Fitting an antibody Fv to a DUF1905 protein

A site that mixes aromatic rings, glycine-rich loop backbone and basic side chains poses a threefold chemical problem: covering nonpolar surface, satisfying the polar groups buried with it, and accommodating charge. The target here, a DUF1905 domain-containing protein from Saccharomonospora, presented such a site to an antibody Fv.

Target sequence: MITEFDARLWVWDPERRDSWMFATLPEDLAEDIRALAGPRRGFGSSRVRVGIGATRWSTSVFPDRTRGYLLPVKRAVRRAEGLRPGDVATVSLELLEL

Starting Fv: VH: EVQLQESGAELMKPGASVKISCKATGYTSTGSNSEWIKQRPGHSLEWIGEINPDYGYTYYNEKVKGKVTFTADASSNTAYMQLSSLTSEDSAVYYCARVSRGLKYWGQGTTLTVSS VL: DIELTQSPATLSVTPGDSVSLSCRASQSVIFELHWYQQKSHESPRLLIKYLLMKVSGIPSRFSGSGSGTDFTLSINSVETEDFGVYFCQQTYGGSTTFGGGTKLDIK

Co-folded model of the target and the binder:
């Protein structure tokens, strides 16, 4: 599955300079991932290939009870694409495990 | 709330086999695997593997190949781990665990003692 | 298998001290790093999942940080109930693995 969506970027702990940045997946996409995910491992994470701007990388999306599915955006991507908290990014996402 | 109840402590002779049970009560999700973890005294936790109790799929740590067999009874929501050809190195506490709604629940542990 | 190396093996502190416990992975586990506490004669207790996510009921003095291969559990102002052994776990590889543990001792 490959999809594209816009998401607002936010940080886990704004008091920390090394805090992780996240995008929250749209709820309809989160439901599709829940339906398509293979055997559960860990606490419900799914492995994905992600793109923002010119940058492509692999990571996991994981469920959070209050926020839905979360996509971590590593520091190298933040720097390469000039991403700041509050920005809206166009995200491409491919589910790697079925 | 999920609760996991393991079978009682076992005292076994070398070369024997033992079967440890783990019964889940309360809410359990379809597709949630039953995991098994070994802890020898003074040592860290060792993941042994897991079984899906609804479909029977199993995954074993390579280090326990040939030593351990998982089975399950979905109707009683019980998972089993059989250890064969017991040695003193099998003496440990064995935990079962399951994930439900983003939390991990652990059994109370089964102490296995293998004495010569 | 992905090896997790925890250091130090033992950390002796006075209540009120702040501490950091290290977990280093032999290869990247991305975000699939979790922390447990085990008190004597008890089953392990999940503290933090996915590097950062405190489980409900875990005090605010606990926090996780790190990335890729280097991970830290921080405890700000250790309390007497915090003494015990702390394990990291990865769930990225085909087989999950645990670190060797860090024992947090009084004094």
């Amino acid at each position: 599955m490959i999809t594209e969506f816009d998401a607002r970027l936010w940080v886990w702990d704004p008091e920390r300079r090394d805090s992780w940045m996240f995008a929250t997946l749209p709820e309809d996409l989160a439901e599709d991932i829940r339906a398509l995910a293979g055997p559960r491992r860990g606490f419900g994470s799914s492995r994905v290939r992600v793109g923002i701007g010119a940058t492509r990388w692999s990571t996991s999306v994981f469920p959070d009870r209050t926020r839905g599915y979360l996509l971590p955006v590593k520091r190298a991507v933040r720097r390469a694409e000039g991403l700041r908290p509050g920005d809206v990014a166009t995200v491409s996402l491919e589910l790697l495990e079925l | 709330e999920v609760q996991l109840q393991e079978s009682g402590a076992e005292l076994m002779k070398p070369g024997a086999s033992v079967k440890i049970s783990c019964k889940a009560t309360g809410y359990t999700s379809t597709g949630s695997n039953s995991e098994w973890i070994k802890q020898r005294p003074g040592h860290s936790l060792e993941w042994i593997g897991e079984i899906n109790p609804d479909y029977g799929y199993t995954y074993y740590n390579e280090k326990v190949k040939g030593k351990v067999t998982f089975t399950a009874d979905a109707s009683s929501n019980t998972a089993y781990m059989q250890l064969s050809s017991l040695t003193s190195e099998d003496s440990a506490v064995y935990y079962c665990a399951r994930v439900s709604r983003g939390l991990k629940y652990w059994g109370q542990g089964t102490t296995l003692t293998v004495s010569s | 298998d992905i090896e997790l190396t925890q250091s130090p093996a033992t950390l002796s502190v006075t209540p009120g001290d702040s501490v950091s416990l290290s977990c280093r992975a032999s290869q990247s586990v991305i975000f699939e790093l979790h922390w447990y506490q085990q008190k004597s004669h008890e089953s392990p207790r999940l503290l933090i999942k996915y590097l950062l996510m405190k489980v409900s009921g875990i005090p605010s003095r606990f926090s996780g940080s790190g990335s890729g291969t280097d991970f830290t559990l921080s405890i700000n102002s250790v309390e007497t109930e915090d003494f015990g052994v702390y394990f990291c776990q990865q769930t990225y590889g085909g087989s999950t693995t645990f670190g060797g543990g860090t024992k947090l001792d009084i004094k």

Nothing was measured in an assay; every structure and effect on binding was a model's prediction. Binder residues are marked HC (heavy chain) or LC (light chain), and unmarked residues belong to the target. Numbering runs sequentially along each chain and follows no antibody scheme. Each trial was built on, and compared with, the incumbent, the best design up to that point.

Trial 1. With LC I30V + LC Y50S + LC G94P, the predicted affinity fell sharply. LC Ile30 had rested against Thr59, and LC Gly94 had grazed Arg41. LC Tyr50, in CDR-L2, had lain against Phe43, Ser45 and Phe62 while hydrogen-bonding to the backbone from Phe43 to Ser45. Serine probably could not span that space, but the variant had no reliable placement, and no single substitution could be blamed.

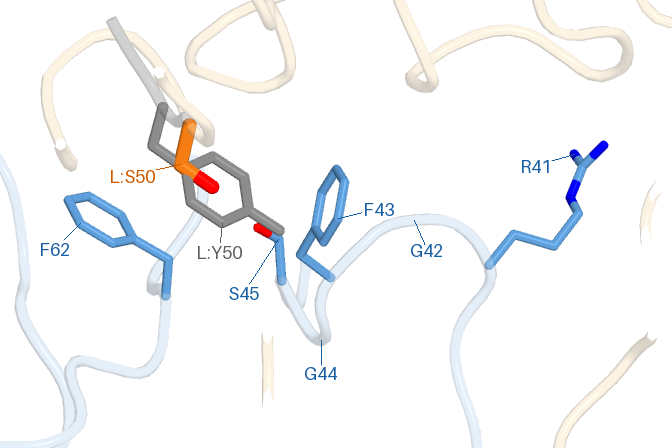
LC Y50S beside target Phe43, Ser45 and Phe62, with the old side chain gray, the new one orange and target residues blue. These views use one predicted model apiece and draw its polar contacts as dashes; some don't hold up in repeat predictions, and the text doesn't count them.

Trial 2. What HC G102F did to modelled binding was weaken it greatly. This CDR-H3 glycine had only brushed Phe43, and no dependable complex emerged with phenylalanine. The loop may have lacked room for a ring, or needed the backbone freedom of glycine.

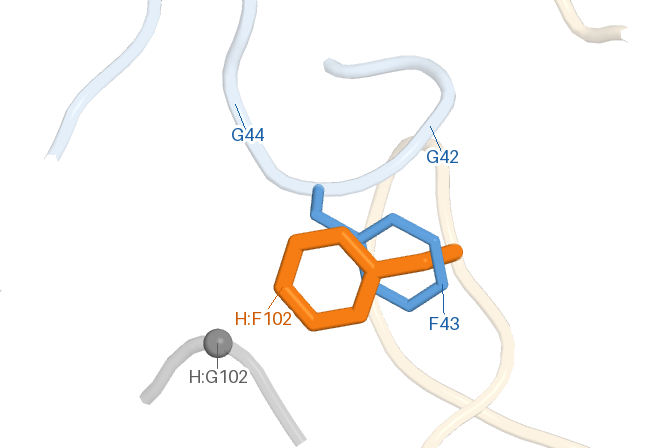
HC G102F, overlaid on the earlier pose, near target Gly42, Phe43 and Gly44.

Trial 3. Consider LC Y50I + LC L52A + LC M53Y. Relative to the incumbent, predicted affinity was much lowered, and the binding geometry became uncertain. LC Leu52 had touched Trp12, Trp20 and Phe22, and LC Met53 had touched Trp12, Phe62 and Asp64. Changing both, along with LC Tyr50, presumably disrupted the fit of CDR-L2 to the aromatic patch.

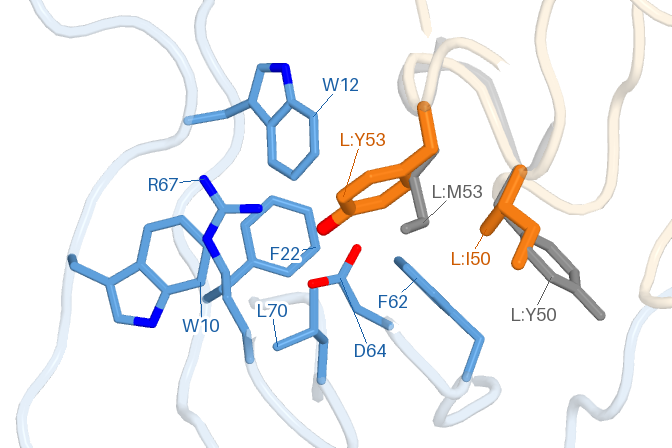
LC Y50I + LC M53Y, overlaid on the earlier pose, with target Trp12, Phe22 and Phe62.

Trial 4. The HC K104A variant's computed affinity, compared with that of the incumbent, was far lower. This CDR-H3 lysine had leaned on Phe43, as the methylene groups of lysine often do on rings. The variant could not be placed reliably, so the cause remained unclear.

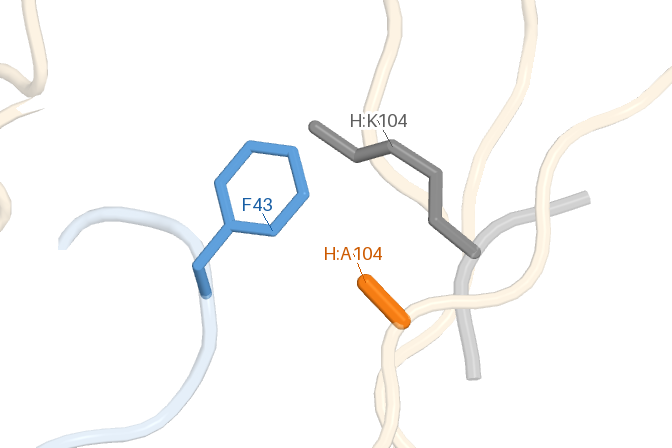
HC K104A beside target Phe43.

Trial 5. With HC T30K + HC K104A + LC F31L, predicted affinity stayed about where it was, and the incumbent was retained. LC Leu31, in CDR-L1, kept the phenylalanine's contacts with Trp20, Phe22, Phe62 and Pro72, and HC Ala104 still reached Phe43. HC position 30 made no lasting contact in either form. LC Glu32 gained contact with Phe62, while LC Met53 lost Phe62 and Asp64. The lysine at HC position 104 was thus dispensable in this setting, although the contacts did not explain the contrast with trial 4.

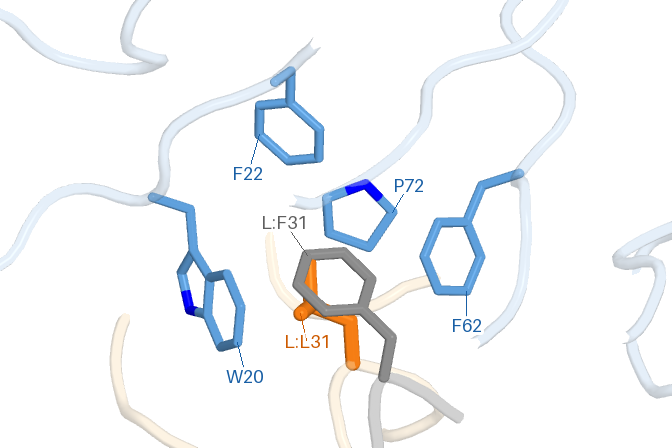
LC F31L among target Trp20, Phe22, Phe62 and Pro72.

Trial 6. The predicted effect of HC R101E + LC Y50V was to weaken binding. HC Arg101, in CDR-H3, had made a backbone hydrogen bond to Arg65 despite their like charges. Glutamate could in principle relieve that repulsion, but valine simultaneously removed the ring and hydroxyl of LC Tyr50. No trustworthy complex resulted, and the two effects could not be separated.

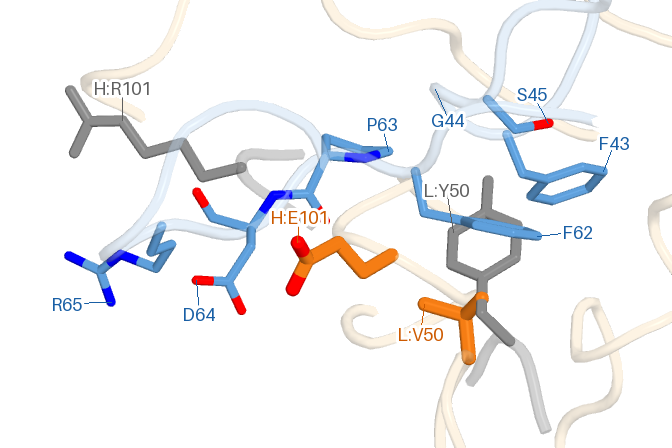
LC Y50V + HC R101E with target Phe43, Ser45, Phe62 and Arg65.

Trial 7. Consider LC M53F. Relative to the incumbent, modelled affinity was raised. Methionine had contacted Trp12, Phe62 and Asp64; phenylalanine kept Trp12 and Phe62 and also reached Phe22 and Leu70. A broad, rigid ring probably filled this hydrophobic surface better than a slender, flexible chain. The variant became the incumbent.

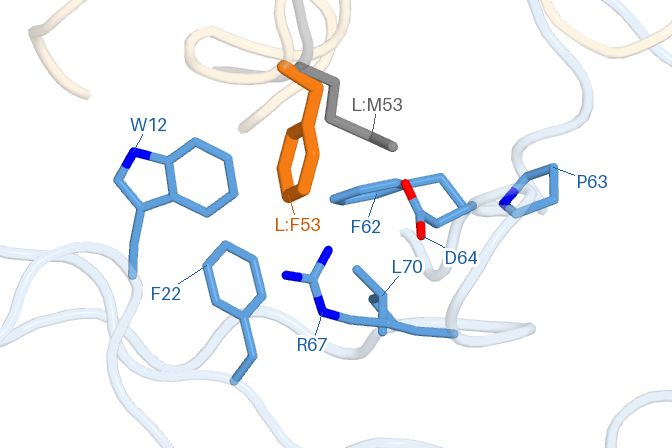
LC M53F with target Trp12, Phe22, Phe62, Asp64 and Leu70.

Trial 8. The expected affinity of the HC S100G + LC G93D variant was far below the incumbent's. HC Ser100, in CDR-H3, had made no stable contact, and LC Gly93, in CDR-L3, had only skimmed Arg41. These contacts did not explain the loss, and the variant had no well-defined placement. Adding or removing glycine may have altered loop shape.

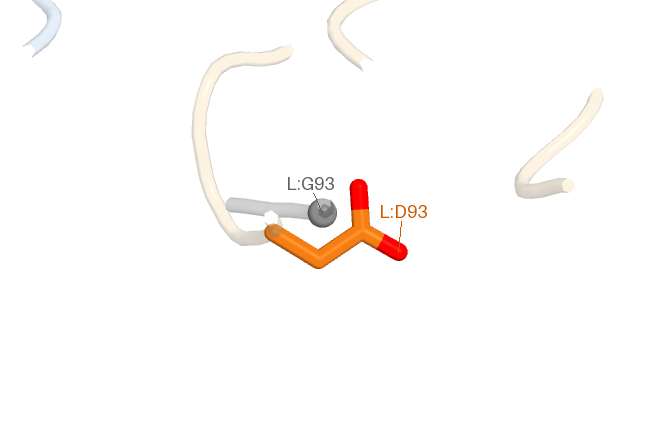
LC G93D, overlaid on the earlier pose, with no target residue near enough to draw.

Trial 9. With LC I30E + LC G94R, predicted affinity rose. LC Ile30, in CDR-L1, had lain against Thr59 and Ser60, whereas glutamate formed a salt bridge with Lys74. LC Arg94, like the glycine before it, scarcely met Arg41. The new ion pair was the likelier explanation, though it was not tested alone. Both substitutions were carried forward.

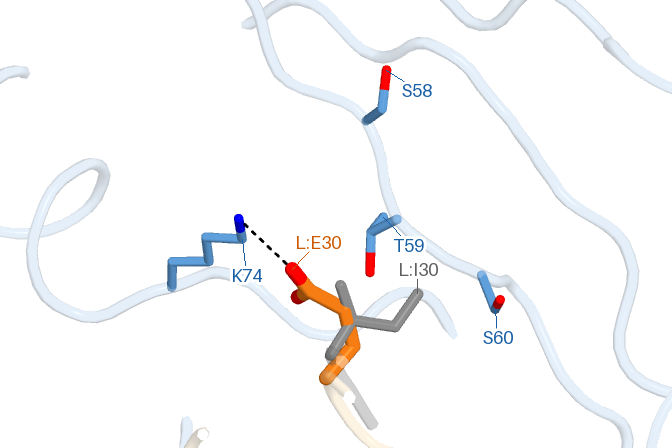
LC I30E near target Ser58, Thr59, Ser60 and Lys74.

Trial 10. What HC K104V + LC E32W did to computed binding was weaken it severely, leaving no credible complex. LC Glu32, in CDR-L1, had hydrogen-bonded to Ser45 and Ser60. A bulky indole cannot accept hydrogen bonds as a carboxylate does, which may have mattered, as may the replacement of HC Lys104 beside Phe43.

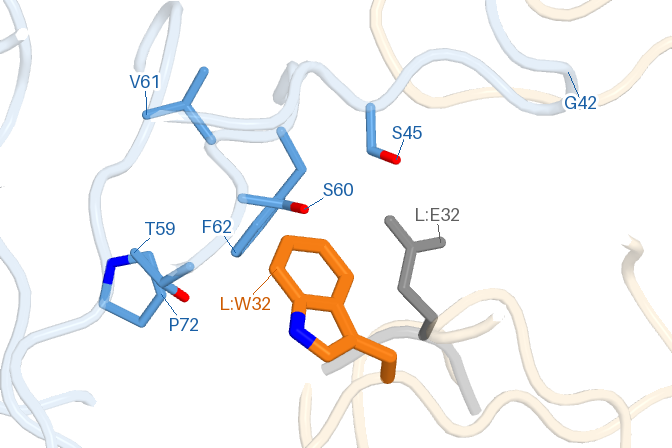
LC E32W with target Ser45, Ser60 and Phe62.

Trial 11. Consider LC Y50M + LC Y92R. Predicted affinity was greatly lowered. LC Met50 retained only Phe62, losing the tyrosine's packing and hydrogen bonds at Phe43 and Ser45. In CDR-L3, LC Arg92 still lay against Arg47, but brought like charges together and lacked the former backbone hydrogen bonds to Arg41 and Arg47. The Fv shifted, and LC Glu30 lost its salt bridge with Lys74. Either substitution could have contributed.

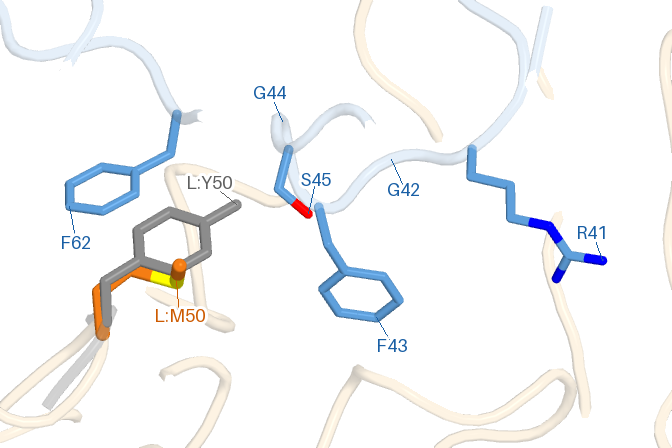
LC Y50M with target Phe43, Gly44, Ser45 and Phe62.

Trial 12. Seemingly, the HC G31D variant's predicted affinity was about the same as the incumbent's. Glycine at this CDR-H1 position had made no persistent contact, and aspartate formed a salt bridge with Arg40. The attraction may only have repaid the cost of stripping water from the charges. The incumbent stood.

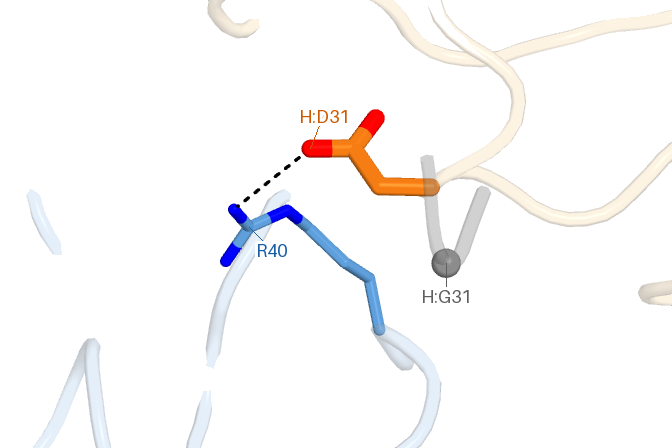
HC G31D beside target Arg40.

Trial 13. With HC K104E + LC F31Y + LC Y92Q, modelled affinity fell steeply. The substitutions introduced an acid at a position facing Phe43, added a hydroxyl to the ring lying among Trp20, Phe22, Phe62 and Pro72, and removed the ring against Arg47. Each could have disturbed packing, but without a reliable complex their shares were unknown.

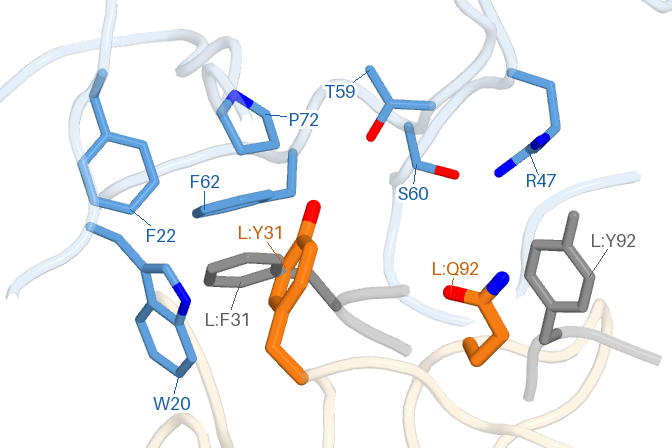
LC F31Y + LC Y92Q with target Trp20, Phe22, Arg47, Phe62 and Pro72.

Trial 14. What HC T28V + HC G31D + LC T96Y did to predicted binding was strengthen it. None of the old residues had held a steady contact, nor did HC Val28. HC Asp31 engaged Arg40 through packing, a salt bridge and a hydrogen bond between backbones. LC Tyr96, in CDR-L3, lay against Arg41 and hydrogen-bonded to it and to the Gly42 backbone. Unchanged residues joined in: HC Asn33 bonded to the Arg40 backbone, HC Glu50 paired with Arg41, and HC Asn52 met Pro39. Since HC G31D alone had been neutral, the gain probably reflected this broader hold on the loop. All three substitutions entered the incumbent.

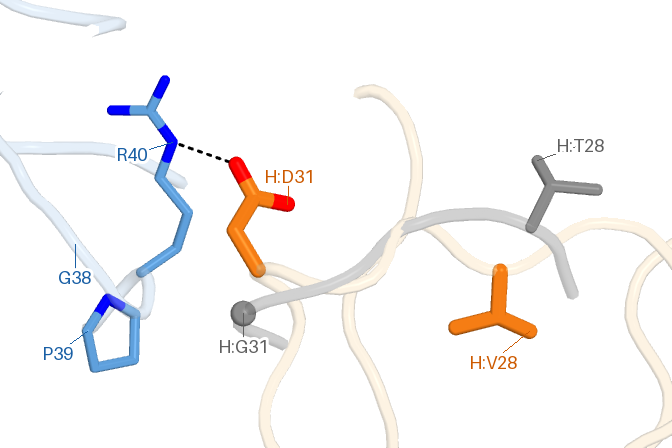
HC G31D + HC T28V with target Gly38, Pro39 and Arg40.

Trial 15. Consider LC Y50I. Relative to the incumbent, computed affinity was sharply lowered. Isoleucine still touched Phe43 and Phe62, but lost Ser45 and the hydrogen bond to the Phe43 backbone. LC Glu32 also lost Ser60, and LC Glu30 lost Thr59. This isolated substitution suggested that nonpolar contact could not replace the shape and hydroxyl of tyrosine.

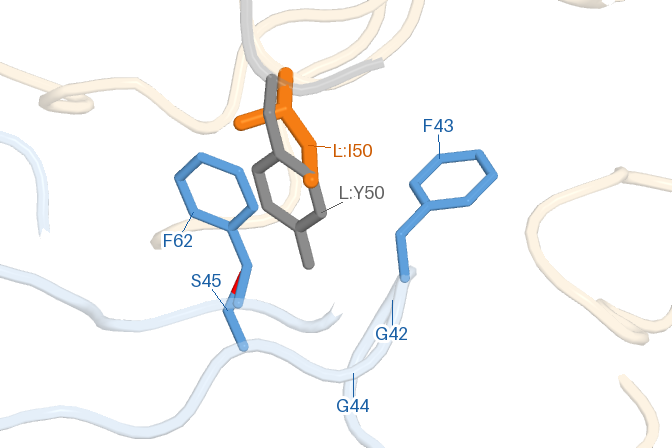
LC Y50I with target Phe43, Gly44, Ser45 and Phe62.

Trial 16. The predicted affinity of the LC E30Y + LC Y50I variant was far lower than the incumbent's. LC Tyr30 lay against Ser58 and Thr59 but gave up the salt bridge with Lys74. LC Ile50 again lacked the tyrosine's hydrogen bonds, and LC Glu32 no longer packed against Ser60. Because LC Y50I was damaging alone, the result showed only that LC E30Y did not rescue it.

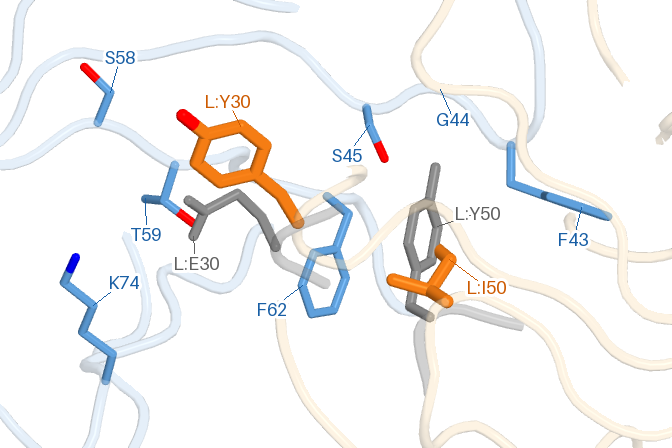
LC Y50I + LC E30Y with target Phe43, Ser45, Ser58, Thr59, Phe62 and Lys74.

The best design was that of trial 14, predicted to bind far better than the starting Fv. It carried HC T28V + HC G31D + LC I30E + LC M53F + LC G94R + LC T96Y, and its interface was modelled with confidence.

Final Fv: VH: EVQLQESGAELMKPGASVKISCKATGYVSTDSNSEWIKQRPGHSLEWIGEINPDYGYTYYNEKVKGKVTFTADASSNTAYMQLSSLTSEDSAVYYCARVSRGLKYWGQGTTLTVSS VL: DIELTQSPATLSVTPGDSVSLSCRASQSVEFELHWYQQKSHESPRLLIKYLLFKVSGIPSRFSGSGSGTDFTLSINSVETEDFGVYFCQQTYGRSYTFGGGTKLDIK

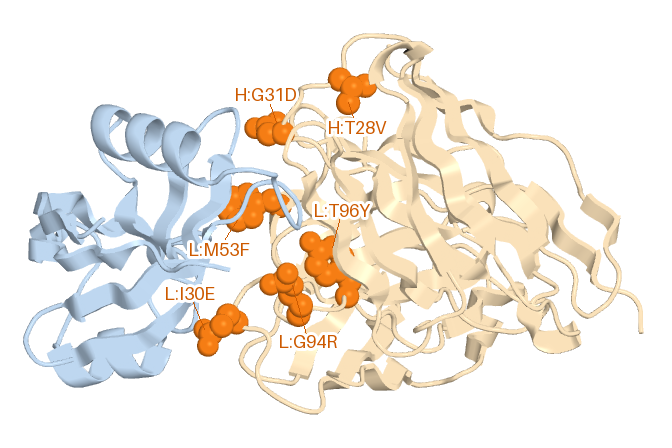
The final complex, with the target pale blue, the binder pale orange and side chains that differ from the start as orange spheres.

Against this target, the predictions favored hydrophobic side chains at LC positions 31, 52 and 53, covering Trp12, Trp20, Phe22 and Phe62, with phenylalanine preferred to methionine at LC position 53. They favored LC Tyr50 for combined packing and hydrogen bonding at Phe43 and Ser45, alongside LC Glu32 between Ser45 and Ser60. Around the basic residues, the favored combinations supplied acids and tyrosines: LC Glu30 for Lys74, HC Asp31 for Arg40, HC Glu50 and LC Tyr96 for Arg41, and LC Tyr92 for Arg47. An added salt bridge alone was no guarantee of gain. The predictions disfavored every variant that replaced LC Tyr50, as well as phenylalanine in place of HC Gly102, and suggested caution in changing HC Lys104 or adding and removing glycines in the CDR3 loops.